# Reading a nanobody's interface with a HicB-like antitoxin

The target, a HicB-like antitoxin protein from Megalodesulfovibrio gigas, or possibly one domain of it: MELTIEFDREDDGRWIAEVPELPGVLVYGVTREEAEDRATALAFRVLAEQIEGGAIHSRQTKTVCFA

The starting binder, a 126-residue nanobody: QVQLQESGGGLVMTGGSLRLSCAVSGRTSSVNTAAWFRQAPGKEREFVSGMEFLFGNTYSADSVKDRFTISRDKTKNTVYLQMNSLKPEDTAVYYCAASRAVLEDDIYDESMYDYWGQGTQVTVSS

The two are predicted to dock like this:
Amino acid sequence: MELTIEFDREDDGRWIAEVPELPGVLVYGVTREEAEDRATALAFRVLAEQIEGGAIHSRQTKTVCFA
Amino acid sequence: QVQLQESGGGLVMTGGSLRLSCAVSGRTSSVNTAAWFRQAPGKEREFVSGMEFLFGNTYSADSVKDRFTISRDKTKNTVYLQMNSLKPEDTAVYYCAASRAVLEDDIYDESMYDYWGQGTQVTVSS
């Protein structure tokens, strides 16, 4: 499974990180690294819920890459 | 662009109930968190209750957690605040706020909200 983290920066200096493959995964961070970590963590939580809910099977996530 | 419009405020007796509505319009798919804040005369604006839309988790200030419930009707793009067992101290202007981000431990921080309504007055009389 391949996911993307897209970054942007607001005029007030805060960072946005978004995972477009997982709709709704969008976070703010004070630094780019914090936004990246928060988006990554949120993405894994979304995948975990999808497995528990039966929307995907755990074998679909044996390898997860962030580009 | 996102617009928020509150309704449902008014005058109610102590112990009564009200339901506030926040109609979300515009680019509604870009909203991932909604919350209610309130400001009483002479006081700072404070967080009341919030909900992030990704997992459906809700959060409420300790002073209201047993009496107020936030909810959402996704088909109507509307967020509600059900206020029960109202007290005079709940008198305030109530504001709907929305964020593009999924907010959790920072859901109470008003600086994290991108869009704000104009407010609706709630007055609780004894």
């Amino acid at each position: 499974m391949e996911l993307t983290i897209e970054f942007d920066r607001e005029d007030d200096g805060r960072w946005i990180a978004e995972v477009p493959e997982l709709p709704g995964v969008l976070v703010y961070g004070v630094t780019r690294e914090e936004a990246e970590d928060r988006a990554t963590a949120l993405a894994f939580r979304v995948l975990a819920e999808q497995i528990e809910g039966g929307a995907i099977h755990s074998r679909q996530t044996k390898t997860v890459c962030f580009a | 662009q996102v617009q928020l419009q509150e309704s449902g405020g008014g005058l109610v007796m102590t112990g009564g109930s009200l339901r506030l509505s926040c109609a979300v319009s515009g680019r509604t798919s870009s909203v991932n968190t909604a919350a209610w804040f309130r400001q009483a005369p002479g006081k700072e604006r404070e967080f009341v209750s919030g909900m992030e839309f990704l997992f459906g988790n809700t959060y409420s200030a300790d002073s209201v957690k047993d009496r107020f419930t936030i909810s959402r009707d996704k088909t109507k793009n509307t967020v509600y605040l059900q206020m029960n067992s109202l007290k005079p101290e709940d008198t305030a202007v109530y504001y709907c706020a929305a964020s593009r981000a999924v907010l959790e431990d920072d859901i109470y921080d008003e600086s994290m909200y991108d869009y704000w309504g104009q407010g609706t007055q709630v007055t609780v009389s004894s």

The site spans the target's strands (E10, R14, I16, E18 and L26 to Y28), a loop (P23 and G24) and a helical face (R38, L42, R45, V46 and E49). The binder's CDR1 loop meets target G24, CDR2 covers the loop and helix, and CDR3 reaches both strands and helix. Numbering runs sequentially along each chain and follows no antibody scheme.

Nothing here is measured in a lab: the structures are predicted, and each outcome is computed from them. Every mutant is built on and compared with the baseline, the best design so far.

## Beside target Y28

The first swap is S to R at position 99, in CDR3, where serine only grazes target Y28. This mutant is expected to be a far weaker binder. No reliable bound arrangement emerges, so we can only infer that arginine is too large here, or is repelled by the target's nearby R14.

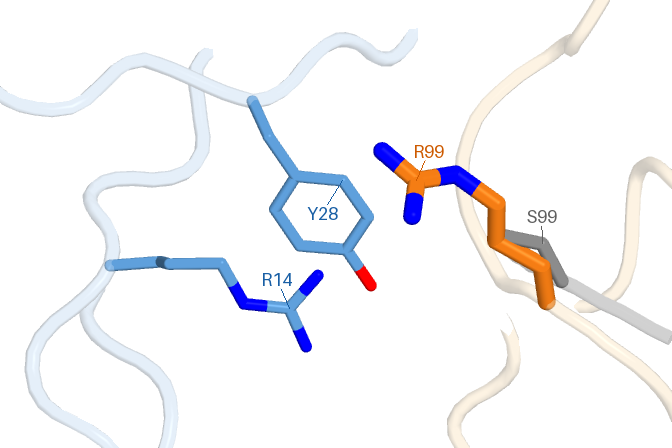
S to R at position 99, with the old side chain gray, the new one orange, and target R14 and Y28 blue. Here and below, any dashes link polar atoms that lie close in one sampled model; the text goes by what most predictions agree on, which may be fewer bonds.

## The target's loop and helix

In CDR2, the swap L to Y at position 54 replaces a leucine that rests against target G24, L42 and V46. A far weaker binder is expected. The mutant cannot be placed on the target with confidence; plausibly, the space between loop and helix cannot hold a long, rigid aromatic side chain.

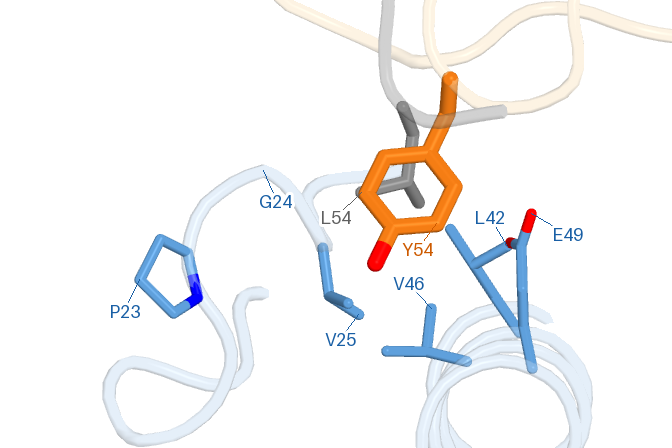
L to Y at position 54, with target G24, L42 and V46.

The same leucine, with the same three partners, is replaced in the swap L to N at position 54. This one is expected to be a weaker binder. Asparagine hydrogen-bonds to the backbone of target G24 but gives up the helix contacts, and binder R100 loses its hydrogen bond to target Y28. The new polar bond probably does not repay the lost hydrophobic packing.

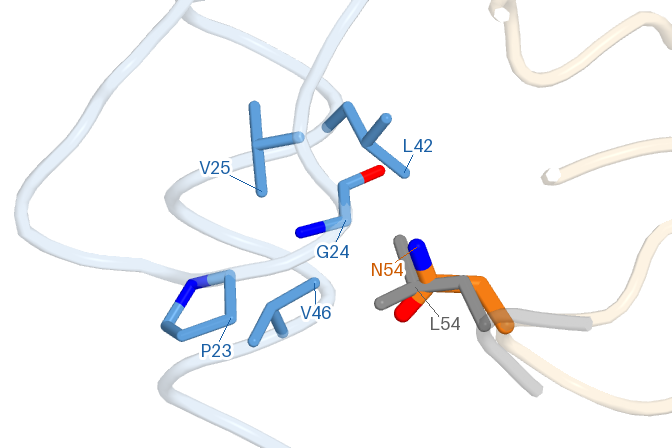
L to N at position 54, among target G24, L42 and V46.

In CDR1, N to S at position 32 shortens a residue that lies against target G24. The expectation is a weaker binder. Serine hardly reaches that glycine, which suggests that asparagine's extra length supplies useful contact with the exposed backbone.

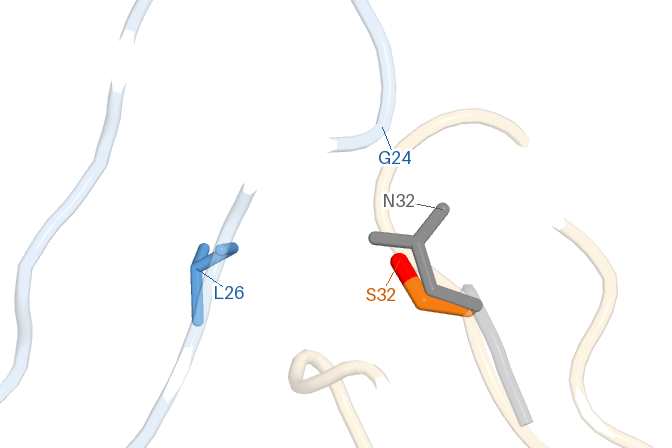
N to S at position 32, near target G24 and L26.

Next, F to I at position 55 removes a CDR2 ring that lies across target L42, R45, V46 and E49. Binding is expected to stay about the same, and the baseline keeps phenylalanine. Isoleucine only brushes the helix, but binder L54 gains contact with target V25, and binder D105 forms a salt bridge with target R38. These gains may offset the looser packing.

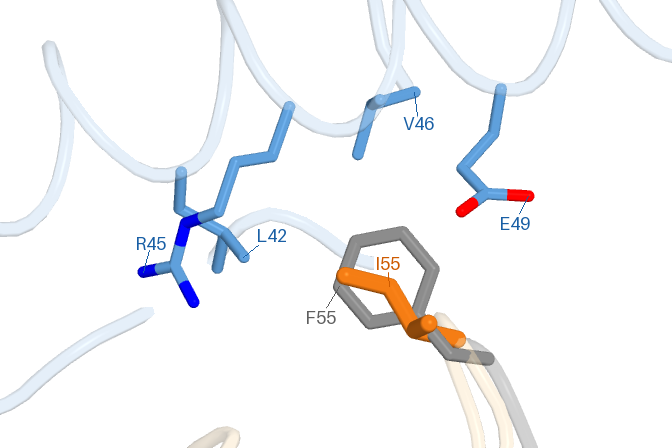
F to I at position 55, facing target L42, R45, V46 and E49.

Returning to the asparagine against target G24, we have N to Y at position 32. The mutant is expected to be a much weaker binder. With no dependable model of its complex, the reason is a guess: a broad, stiff ring may not fit so close to the target's backbone.

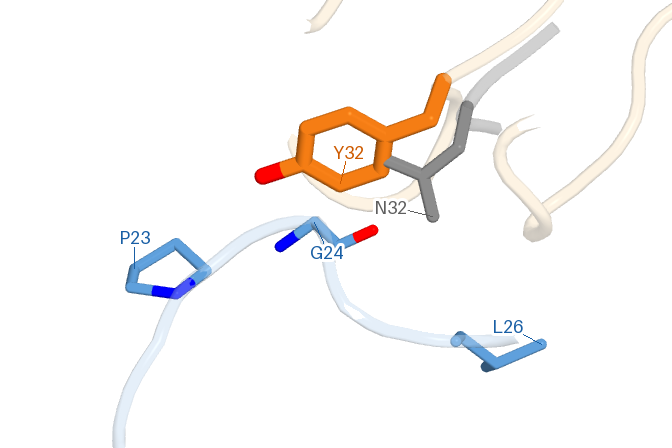
N to Y at position 32, beside target P23, G24 and L26.

## The rim and the loop

Two swaps come together: S to R at position 30 and M to L at position 112. The serine has no consistent target partner, while the methionine leans on target Y28. The pair is expected to make a stronger binder, and both swaps enter the baseline. Binder L112 keeps that contact and R30 finds no steady partner here, so the contacts neither explain the gain nor show which swap supplies it.

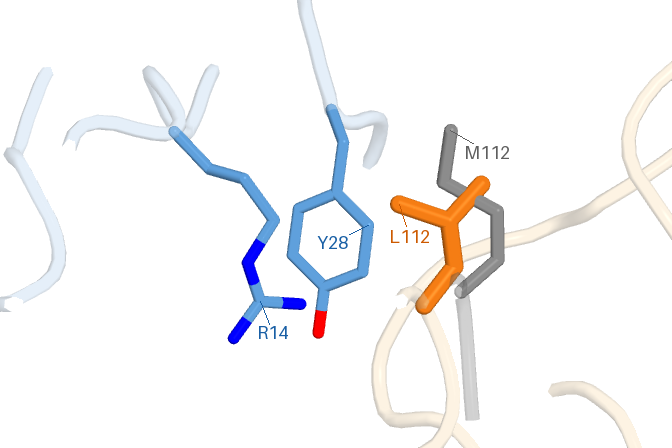
M to L at position 112, with target R14 and Y28.

On this baseline, L to N at position 54 appears again, replacing the leucine against target G24, L42 and V46. Once more a weaker binder is expected. Asparagine makes the same trade of packing for a hydrogen bond to the target's G24 backbone. Seeing this in two backgrounds supports the inference that leucine's hydrophobic fit matters.

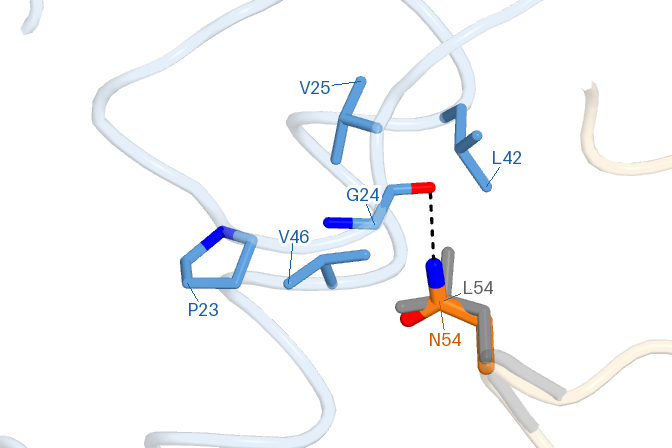
L to N at position 54, between target G24 and the helix residues L42 and V46.

## Across the strands and helix

The next mutant combines R to F at position 100 with A to F at position 101. The arginine forms a salt bridge with target E10, hydrogen-bonds to Y28 and rests on L26, close to the like-charged R14. The alanine nestles against target L26, V27 and Y28. The result is expected to be a far weaker binder, and its placement is uncertain. Lost polar bonds, crowding at position 101, or both could be responsible.

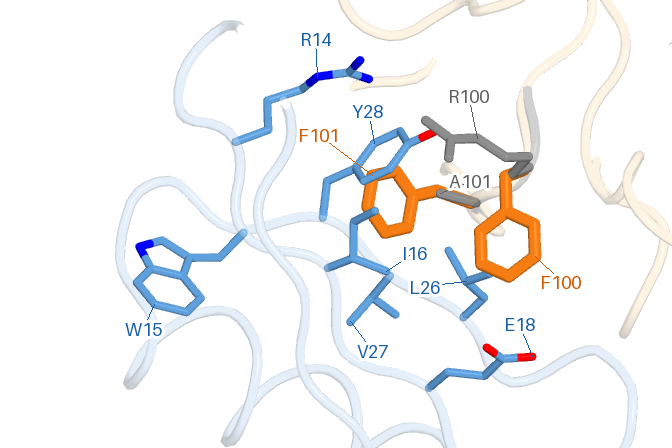
R to F at position 100 and A to F at position 101, laid onto the baseline's pose near target I16, L26 and Y28.

The swap D to E at position 114 lengthens an acid that pairs with target R14 and hydrogen-bonds to Y28. It is expected to give a weaker binder. Glutamate keeps both interactions but also comes close to target E10. Repulsion between the two acids may be the cost of the extra carbon.

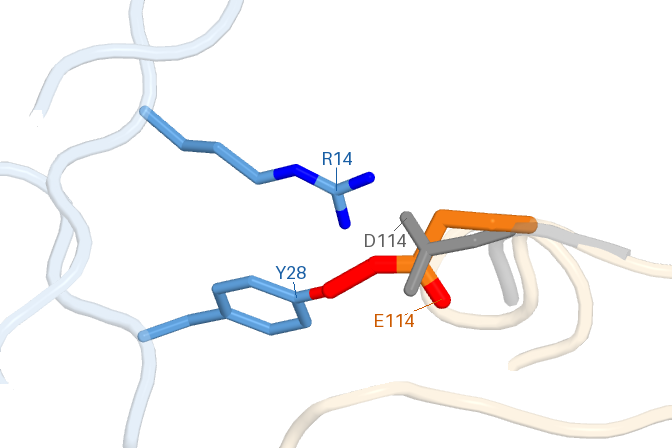
D to E at position 114, beside target R14 and Y28.

Now F to G at position 55 accompanies A to F at position 101. The old phenylalanine covers the target's helix, and the alanine sits against target L26 to Y28. A much weaker binder is expected, with no trustworthy structure to inspect. Glycine offers no side chain for packing, and a ring at 101 may collide with the strand, but neither swap is tested alone.

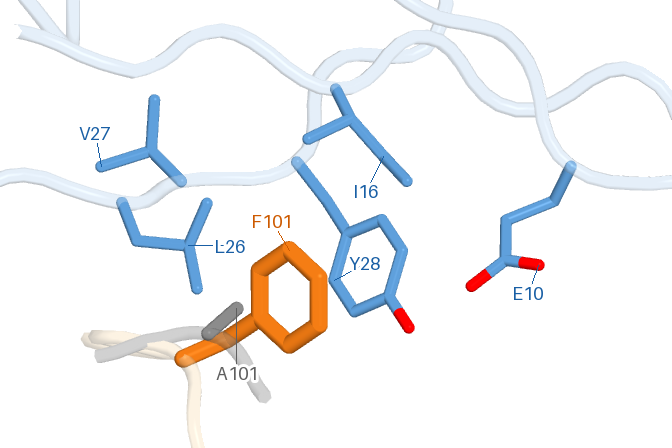
A to F at position 101, with target L26, V27 and Y28.

Consider V to F at position 102. Valine touches target L42, while its backbone hydrogen-bonds to that of target L26. This mutant is expected to be a stronger binder and becomes the baseline. Phenylalanine keeps the same partners, so the likely benefit is that its larger hydrophobic surface fills the space beside the helix more completely.

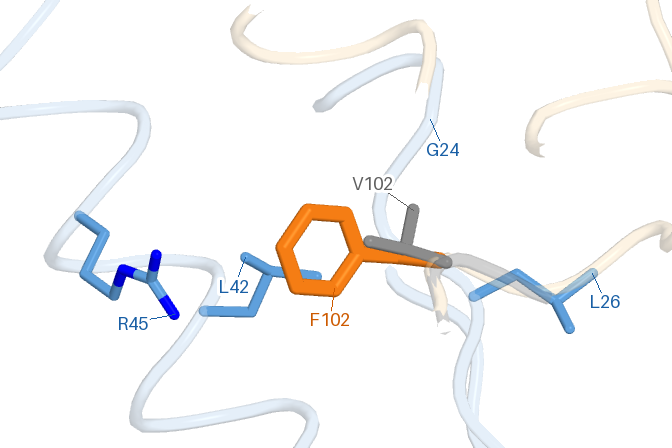
V to F at position 102, among target G24, L26, L42 and R45.

Another pair is F to K at position 55 and L to Q at position 103. The ring covers target L42, R45, V46 and E49, and the leucine skims target Y28. Together they are expected to give a far weaker binder. Lysine pairs with target E49 but sits near the positive R45, while glutamine has no steady partner. Binder R100 and D106 also lose their bonds to target Y28 and R38, respectively. The new salt bridge probably cannot offset these losses and the missing hydrophobic cover.

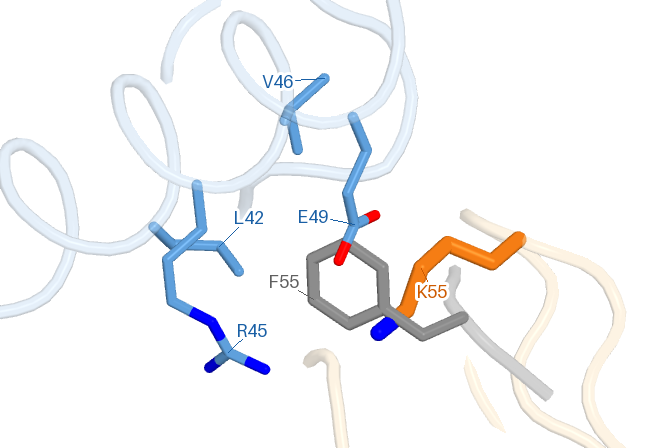
F to K at position 55, facing target L42, R45, V46 and E49.

## Around target E18 and the neighbouring strand

In CDR1, S to D at position 29 comes with R to S at position 30. The serine has no regular partner, but in the current baseline the arginine forms a salt bridge with target E18. Expected binding is essentially unchanged, and neither swap is kept. Neither new residue holds a target contact, suggesting that this salt bridge is dispensable.

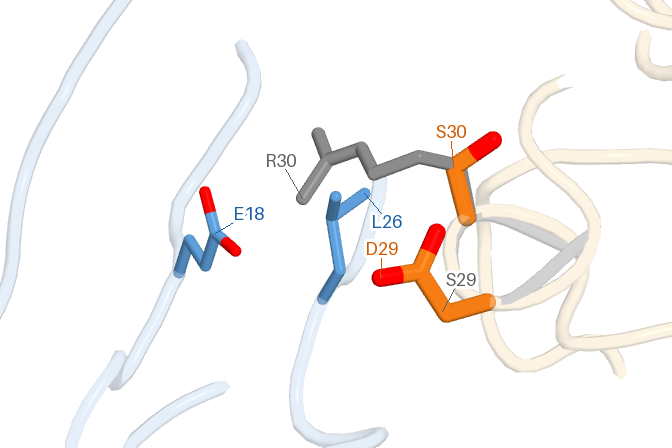
S to D at position 29 and R to S at position 30, with target E18 and L26.

The swaps F to M at position 102 and L to Y at position 103 alter the ring against target L42 and the leucine grazing Y28. The mutant is expected to be a weaker binder. Local contacts persist, including the backbone bond to target L26, but binder R100 and D106 lose their bonds to target Y28 and R38. Either swap might shift how CDR3 sits.

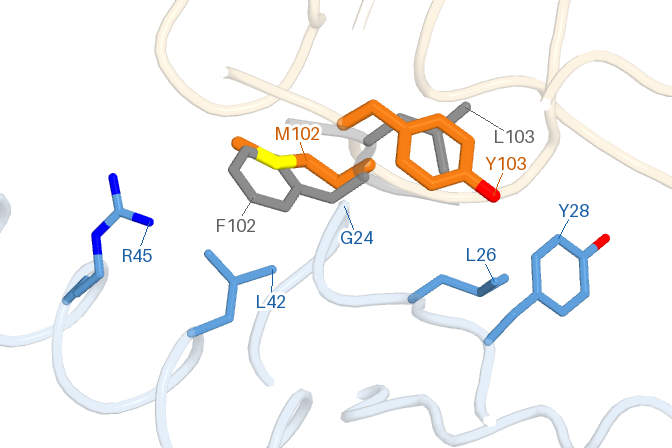
F to M at position 102 and L to Y at position 103, with target L26, Y28 and L42.

Next come R to L at position 30 and N to R at position 32, replacing the partners of target E18 and G24, respectively. An about equally strong binder is expected, so the baseline stands. Binder R32 takes over the salt bridge and lies against target G24 and L26, while L30 has no stable contact and R100 loses its packing on target L26. The gains and losses apparently balance.

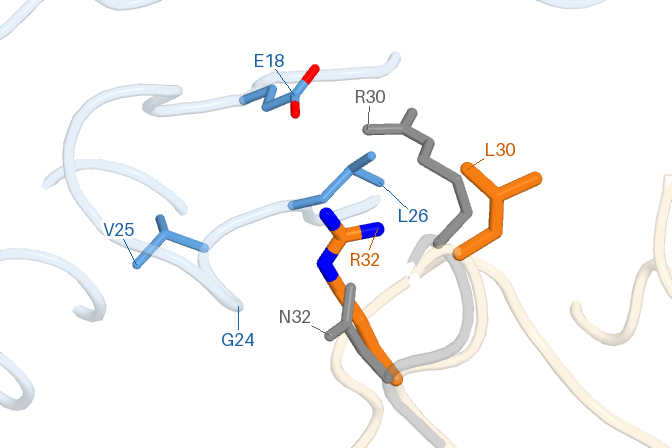
R to L at position 30 and N to R at position 32, near target E18, G24 and L26.

The swap S to K at position 111 changes a residue that now only brushes target R14. No real change in binding is expected, and serine stays. Lysine makes equally little contact, probably because this position is peripheral. Binder R30 also loses its bridge to target E18, without evident cost.

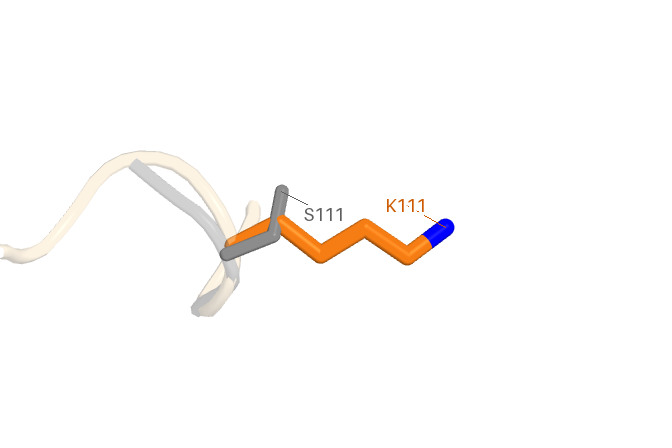
S to K at position 111, with no target residue close enough to draw.

The swaps R to G at position 30 and S to G at position 99 remove the side chains that pair with target E18 and graze Y28. This mutant is expected to be a far weaker binder, with no reliable bound arrangement. Other replacements at 30 are tolerated, which casts suspicion on position 99, but either glycine could make its loop too flexible.

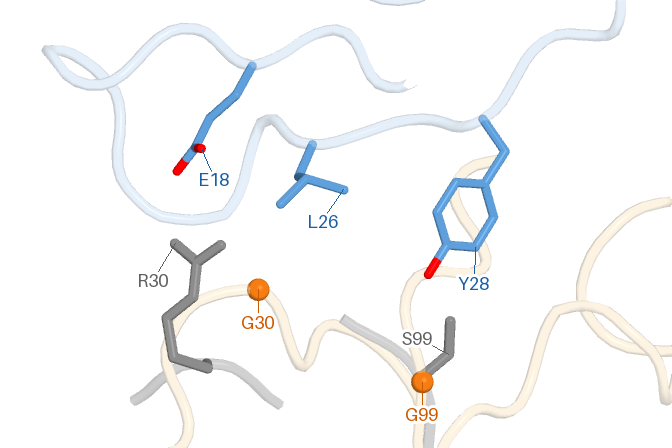
R to G at position 30 and S to G at position 99, laid onto the baseline's pose near target E18, L26 and Y28.

## The whole interface

The best design carries S to R at position 30, V to F at position 102 and M to L at position 112, and is expected to be a far stronger binder than the start. Its sequence is: QVQLQESGGGLVMTGGSLRLSCAVSGRTSRVNTAAWFRQAPGKEREFVSGMEFLFGNTYSADSVKDRFTISRDKTKNTVYLQMNSLKPEDTAVYYCAASRAFLEDDIYDESLYDYWGQGTQVTVSS

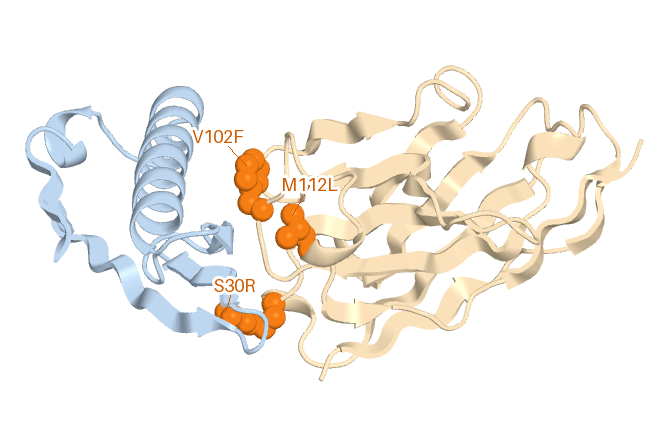
The final complex, with the target pale blue, the binder pale orange and the side chains that differ from the start as orange spheres.

The predictions favor hydrophobic cover over the target's loop and helix: leucine at binder position 54, phenylalanine at 102, and phenylalanine or isoleucine at 55. Along the strand, they favor keeping the binder's small A101 and the backbone bond from position 102, with L112 against target Y28.

Around that core, the favored design matches charges: binder R100, E104, D106 and D114 pair with target E10, R45, R38 and R14, respectively, although 104 and 106 are never varied. Position 32 suits asparagine, or arginine when paired with leucine at 30. Positions 29, 30 and 111 appear more forgiving.

The predictions argue against tyrosine at 32 or 54, serine at 32, asparagine at 54, arginine at 99 and glutamate at 114. On the less direct evidence of paired swaps, they also discourage rings at 100 and 101, glycine or lysine at 55, methionine at 102 with tyrosine at 103, and glycines at 30 and 99.